The target is a bacterial nicotinamide-nucleotide adenylyltransferase, an enzyme of NAD biosynthesis.

Target sequence: MKKALFIGRFQPFHLGHLDAIKQISENEIIIGMGSSQYSGTDENPWSFEERKKMIEESLTACGQPIPPSGTSPYKGDDLINLSNKNIKIIAIPDIHDEDNWVTHVEKIVGDFDTVYTGNPHIKKLFEEKGYKVKNIEIKINISGTELRQMIKENNKNYQKYIPKKICSIS

The starting design is a 76-residue minibinder with three helices: PPDPTPEQNAENKRKYEASMAEARAQGVNVDDFDPDLAEMLYPSSPQVPTPESQAESERMRRKLRAVMNGEEPPDD

Structure prediction before any mutation:
Amino acid sequence: MKKALFIGRFQPFHLGHLDAIKQISENEIIIGMGSSQYSGTDENPWSFEERKKMIEESLTACGQPIPPSGTSPYKGDDLINLSNKNIKIIAIPDIHDEDNWVTHVEKIVGDFDTVYTGNPHIKKLFEEKGYKVKNIEIKINISGTELRQMIKENNKNYQKYIPKKICSIS
Amino acid sequence: PPDPTPEQNAENKRKYEASMAEARAQGVNVDDFDPDLAEMLYPSSPQVPTPESQAESERMRRKLRAVMNGEEPPDD
Repeated sequence: MKKALFIGRFQPFHLGHLDAIKQISENEIIIGMGSSQYSGTDENPWSFEERKKMIEESLTACGQPIPPSGTSPYKGDDLINLSNKNIKIIAIPDIHDEDNWVTHVEKIVGDFDTVYTGNPHIKKLFEEKGYKVKNIEIKINISGTELRQMIKENNKNYQKYIPKKICSIS
Repeated sequence: PPDPTPEQNAENKRKYEASMAEARAQGVNVDDFDPDLAEMLYPSSPQVPTPESQAESERMRRKLRAVMNGEEPPDD
């Protein structure tokens, strides 16, 4: 099976990241979580486990359809169901060493075939090691840095970028 | 591997910024939702929590958990 690799920090996980994952055609997906050793800092407020839980809650249905606000939650082509994909979330501690970083990733995540990224520098690093890299089309223009600033300032616009957890218990 | 020296990190940051500037000049969409990756290679601030950064982190965590659950977030 072909394996896709998608790397981010997810500080926090947001709808831009979710949309990026939806663009991955492979059924075997490794989500590499960078900066996994840090938490409680300005740039890394969430721990690896907190980020992992957020991603898992965003990617899995709780056994029932999840209604969006104000509309039917499950329209044909408007709904993406990721439950049929095999998704692994793997912690990748930072080493702060660009020259050895791809090798570091390889040692931790194991084999993968295609890298998905919207970052041209990361693309360059993997291509220099011979990997196929597919670009991610950025449809939701938001960054973790912008989101963290909005959250700190109680700018309610951050809420529209946060995946909503919906459980069958509703 | 050992942590990069400040000098090594500064050089890597210059290389990264140059690569991004070149991509922008060529019309490549370098939209930044994935830019938190730069922090993985070139940290911009101390990686040690302080009482202040921990308290701010906890406030952000509570706000985010509330929004994900469909609840009204605190505004502290």

The site spans several regions of the target. The binder's first helix lies against target N119, P120 and H121. Its second helix sits between the basic pair R9 and R148 and the nonpolar I7, W101 and I122, and its third covers a largely hydrophobic patch including P12, W46, M54 and I162. All structures and binding outcomes described here are computed predictions, not measurements. Each mutant is made from the running best, initially the starting design, and compared with it.

The first mutant is P2R, in the binder's N-terminal loop, where the proline only grazes target I95. Predicted binding shows no clear shift in either direction. The arginine brushes target H96 instead, so the position appears too peripheral for either side chain to contribute much. The swap is not kept.

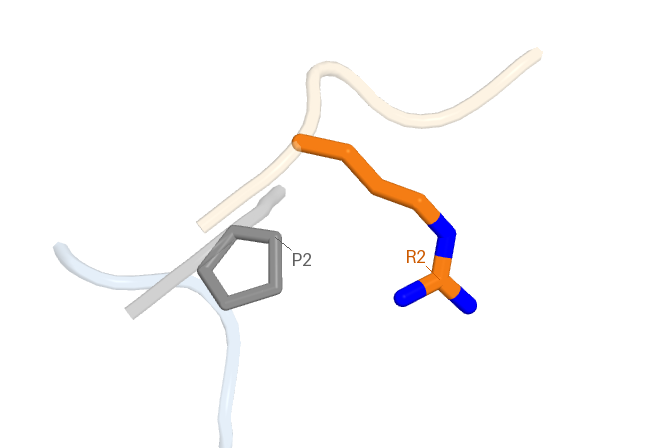
P2R, with no target residue near enough to draw; close-ups show the old side chain in gray, the new one in orange and target residues in blue. These views use one predicted model apiece and draw its polar contacts as dashes; the text goes by what most predictions agree on, which may be fewer bonds.

E56D shortens an acidic side chain in the third helix that rests against target K152. After the swap, the predicted affinity is about the same. The aspartate loses the K152 contact and lies near the like charge of target D42. Neither change seems to cost much, and E56 stays.

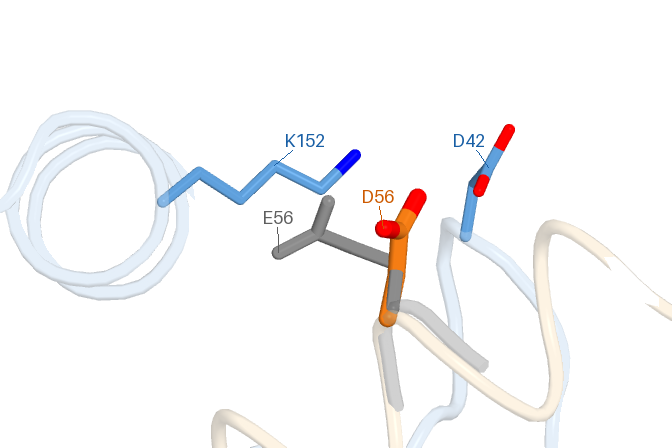
E56D, with target D42 and K152.

P4F+N29V alters two binder loop residues: P4, which lies against target H96, and N29, which is at the edge of contact with target I138. The pair is predicted to leave complex formation essentially unaffected. F4 takes over the H96 contact, while V29 finds no consistent partner. The added hydrophobic surface apparently has nothing new to cover, and neither swap is kept.

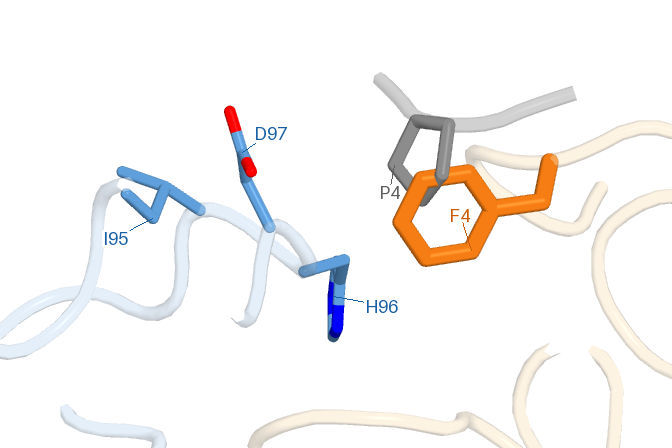
P4F, with target I95, H96 and D97.

F33Y+E39R combines a swap in the loop before the second helix with one inside that helix. F33 contacts target H14, G16, H17 and I138, and E39 lies against target R9 and E43, close to the latter's negative charge. The direction of predicted binding is upward. Y33 occupies a different spot, against target G118, N119 and P120, and hydrogen-bonds to the G118 backbone. R39 keeps the same neighbors without the acid-to-acid clash. Elsewhere, binder N12, K15 and D34 gain contacts with target H96, E98 and S143, respectively. The new hydrogen bond and the relief of repulsion are both plausible causes, but this mutant cannot separate them. It becomes the running best, with both swaps carried forward.

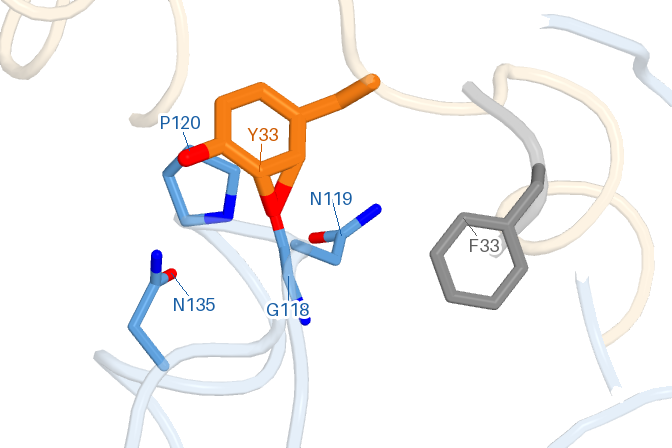
F33Y, with the old binder superimposed on the new pose and target G118, N119, P120 and N135 drawn.

Q54D changes a third-helix residue whose backbone hydrogen-bonds to that of target G40. With the aspartate in place, the modelled affinity is roughly unchanged. D54 keeps only a glancing contact with G40, which suggests that the backbone bond is dispensable. The running best retains Q54.

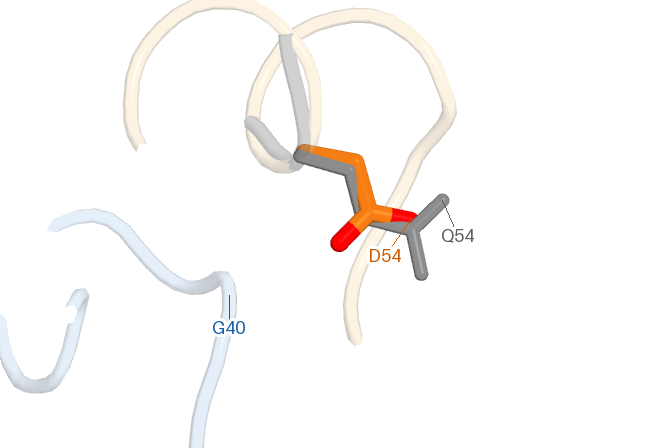
Q54D, with target G40.

M68R lies at the far end of the third helix, where the methionine touches target M54 and K165 and forms a backbone-to-backbone hydrogen bond with K165. In the prediction, the swap neither favors nor disfavors complex formation appreciably. R68 keeps the backbone bond and packs against target M54 and I162. It also forms a salt bridge with target E57 and hydrogen bonds to S58 and the backbones of M54 and P163. Binder R65, however, loses its own bridge to E57, so the arginines may partly be trading a partner. The cost of stripping water from a charged group could also offset the new bonds. The swap is dropped.

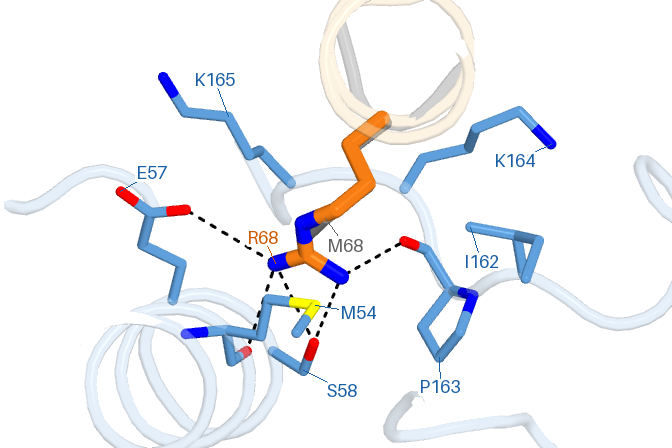
M68R, with target M54, E57, S58 and I162 through K165.

Y16M+P73A changes both ends of the binder. Y16, in the first helix, hydrogen-bonds to target N119 and lies against H121, while P73, in the C-terminal tail, rests on target Q159. Predicted binding moves downward. M16 has no stable contact with the target, and A73 only skims target K156, Y158 and Q159. Binder N12 and K15 also lose their contacts with target H96, E98 and D99. Methionine has neither the hydroxyl nor the flat ring of tyrosine, and their loss may loosen the first helix, although this mutant alone cannot apportion the effect. Both swaps are discarded.

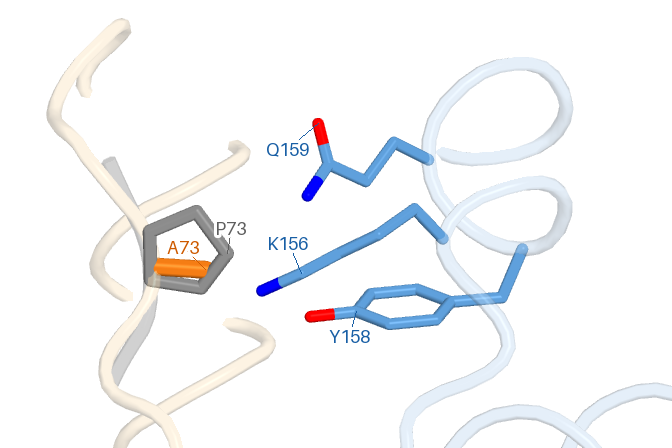
P73A, with target K156, Y158 and Q159.

L41F sits at the end of the second helix, where the leucine contacts target W101. After the swap, the predicted affinity for the target is higher. F41 keeps W101 and also reaches target H121, I122 and L125. The larger ring probably fills an aromatic and aliphatic pocket that leucine occupies only in part. Because this is a single swap, the gain can be assigned to it. The mutant becomes the running best, now carrying F33Y+E39R+L41F.

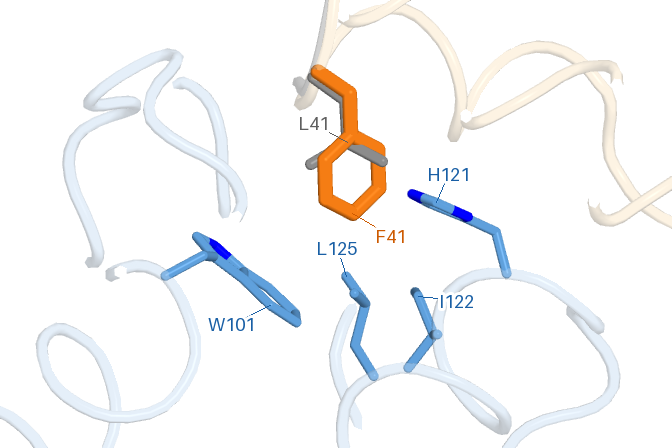
L41F, with target W101, H121, I122 and L125.

R39L removes the positive charge from the second-helix residue lying against target R9 and E43. Complex formation is expected to be largely unaffected. Leucine packs against the same residues, so a positive charge appears unnecessary here. If position 39 contributed to the earlier gain, removal of the glutamate is the likelier reason. R39 remains in place.

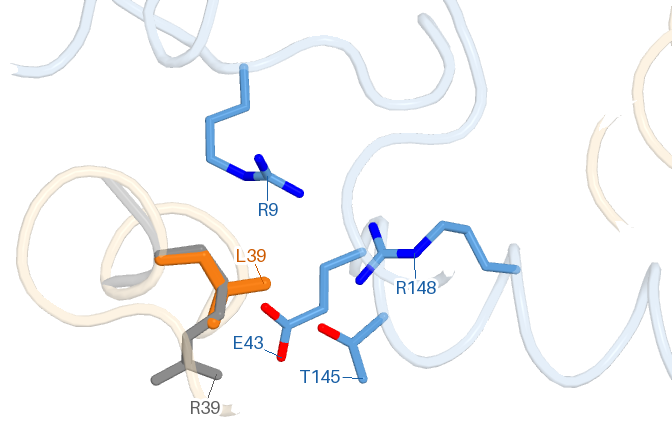
R39L, with target R9, E43, T145 and R148.

N69D introduces an acid at the end of the third helix, where the asparagine hydrogen-bonds to target K165. Computed binding trends neither up nor down. The hydrogen bond becomes a salt bridge, but an ion pair at the rim of an interface competes with water and may be worth little more than the neutral bond. The swap is not adopted.

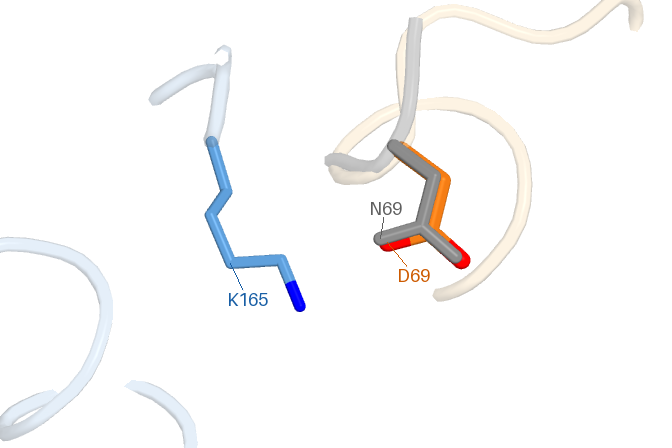
N69D, with target K165.

K15R+M68I makes two conservative changes. K15, in the first helix, touches target E98 and forms a salt bridge with D99, and M68 contacts target M54 and the K165 backbone. After both swaps, the predicted affinity is much as before. R15 reproduces the lysine's interactions, while I68 keeps those of the methionine and packs against K165 as well. The replacements seem to do the same jobs as the originals, and the running best is unchanged.

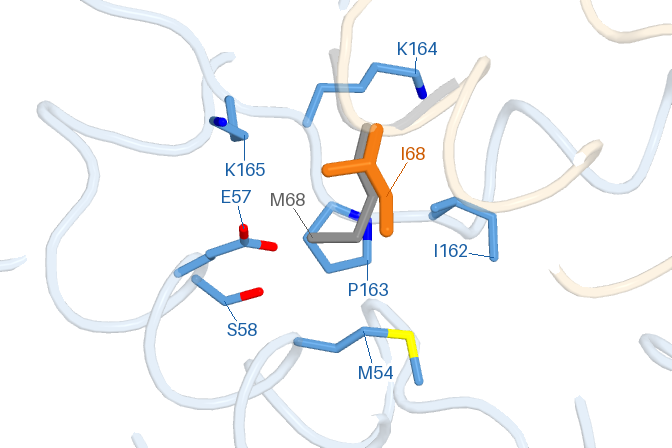
M68I, with target M54, E57, S58 and I162 through K165.

Y33N+P43H changes the loops flanking the second helix. In the running best, Y33 rests on target P120, and P43 makes only marginal contact with target E43 and H96. The pair is predicted to have little effect on complex formation. N33 lies against target I138, and H43 packs against target Y38 and hydrogen-bonds to H96, while binder K15 loses its salt bridge to target D99. Either the tyrosine is not essential or gains from the histidine offset its loss. Neither swap is carried forward.

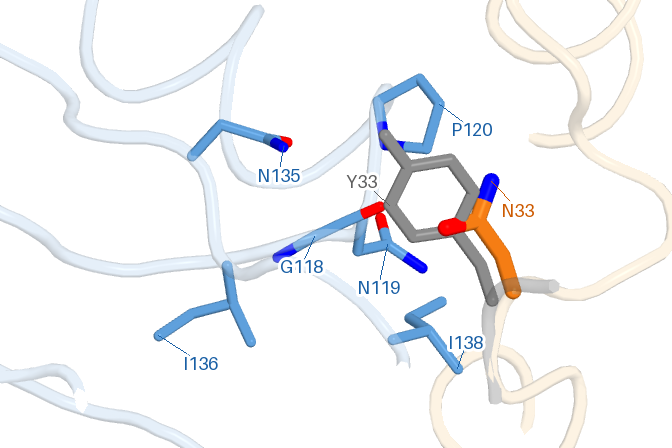
Y33N, with target G118, N119, P120, N135, I136 and I138.

L64M+P73A pairs a third-helix swap with the tail swap seen earlier. L64 sits among target P12, W46, M54 and I162, and P73 rests on target Q159. Predicted binding stays about level. M64 contacts the same hydrophobic residues, which evidently accommodate either side chain, and A73 again makes only light contact. The tolerance of P73A here points to Y16M as the likelier cause of the earlier decline, though the backgrounds differ. The mutant is set aside.

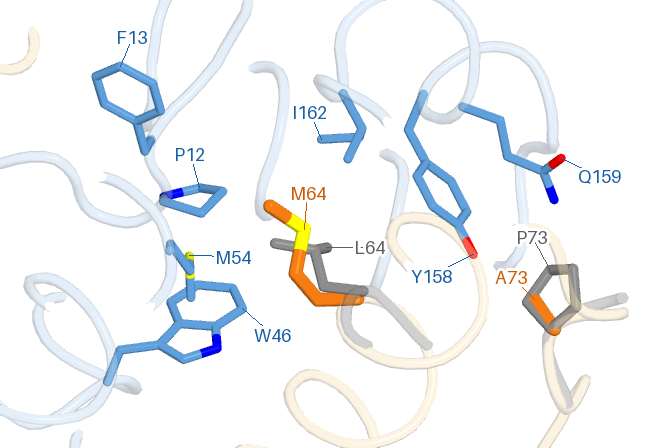
L64M+P73A, with target P12, F13, W46, M54, Y158, Q159 and I162.

D76N neutralizes the side chain of the binder's C-terminal residue, which just reaches target N154. After the swap, the computed affinity is essentially the same. N76 has no lasting contact, consistent with a chain end that contributes little. D76 is retained.

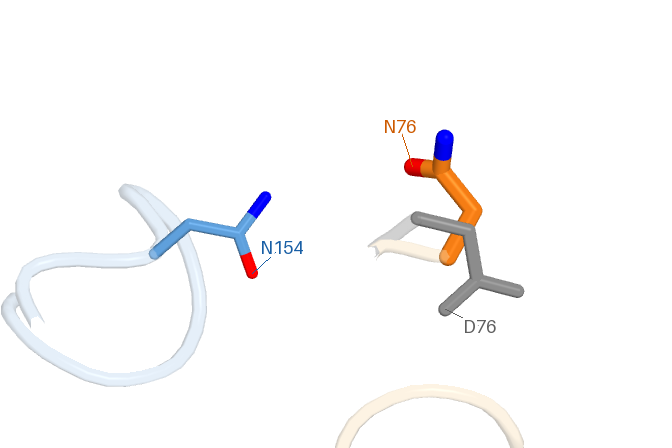
D76N, with target N154.

R61H shortens a third-helix residue that hydrogen-bonds to the backbone of target P45, lies against W46 and E50, and forms a salt bridge with E50. The swap is modelled as leaving complex formation about as favorable as before. H61 keeps the packing against W46 and E50 but loses both polar interactions. Covering this surface may therefore matter more than pairing with its charge. The running best keeps R61.

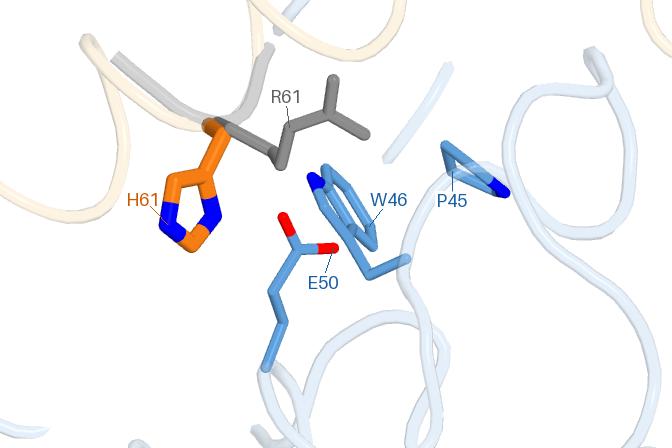
R61H, with target P45, W46 and E50.

D75N changes a tail residue whose backbone hydrogen-bonds to target N154. No clear direction emerges in predicted binding. N75 keeps the bond and adds some packing against N154, as is reasonable for an interaction that does not depend on side-chain charge. The swap is not taken up.

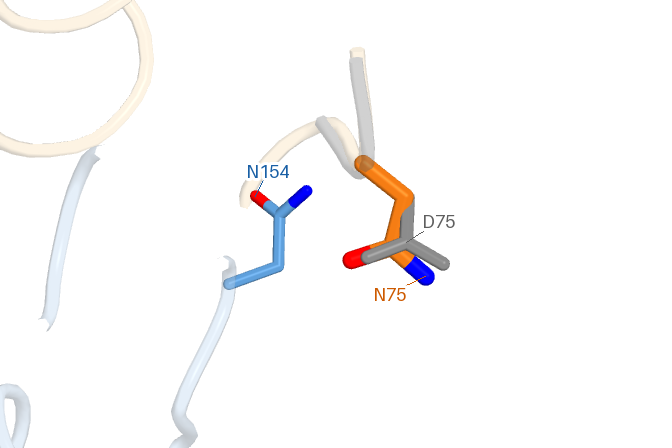
D75N, with target N154.

D36N+E56L removes two acidic side chains. D36, in the second helix, forms salt bridges with target R9 and R148, hydrogen-bonds to T145, touches G144 and bonds to R9 through its backbone. E56 rests against target K152. After the swaps, the predicted affinity is lower. N36 still hydrogen-bonds to both arginines but loses the salt bridges and the G144 and T145 contacts, whereas L56 keeps the K152 contact. Loss of the charge between the arginines is the likeliest cause. It is not isolated, however, since the tolerated E56D did not test removal of the charge at position 56. Both swaps are rejected.

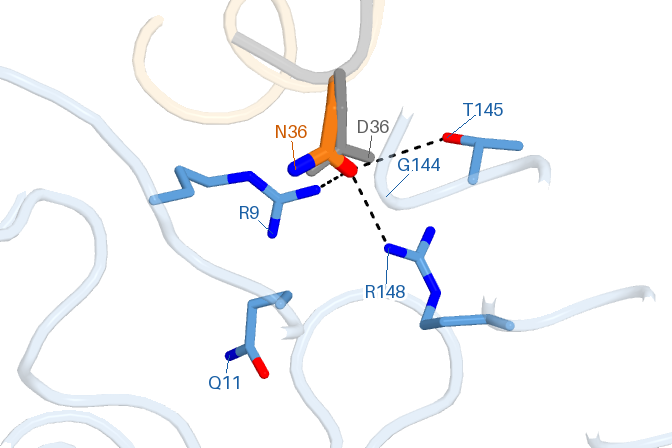
D36N, with target R9, Q11, G144, T145 and R148.

The best design overall is F33Y+E39R+L41F. It is predicted to bind far better than the starting design, and its interface is modelled with confidence.

Final sequence: PPDPTPEQNAENKRKYEASMAEARAQGVNVDDYDPDLARMFYPSSPQVPTPESQAESERMRRKLRAVMNGEEPPDD

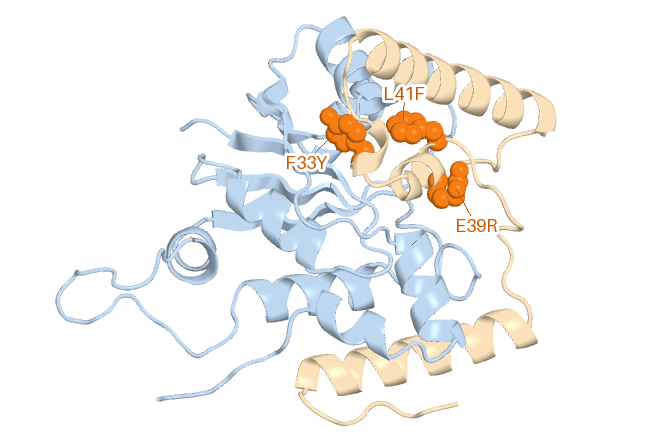
The final complex, with the target in pale blue, the binder in pale orange and side chains that differ from the start as orange spheres.

For this target, the predictions favor a second helix that meets both the hydrophobic and the basic parts of the site. The clearest preference is phenylalanine over leucine at binder position 41, facing target W101, H121, I122 and L125, with binder L37 and M40 packing nearby. Evidence from paired swaps also favors aspartate at position 36, between target R9 and R148, and tyrosine at position 16, against target N119 and H121. Arginine and leucine serve equally at position 39, where an acid beside target E43 is probably best avoided. Tyrosine at position 33 accompanies a predicted gain but may be replaceable.

In the third helix, binder M60, L64, V67 and M68 cover the patch around target W46, M54 and I162. Leucine or methionine suits position 64, and positions 61 and 68 tolerate varied side chains that preserve the packing. Extra salt bridges at the rim and swaps near the chain ends bring no predicted benefit. The changes most worth avoiding are those that likely remove the charge of binder D36, the ring and hydroxyl of Y16, or the bulk of F41.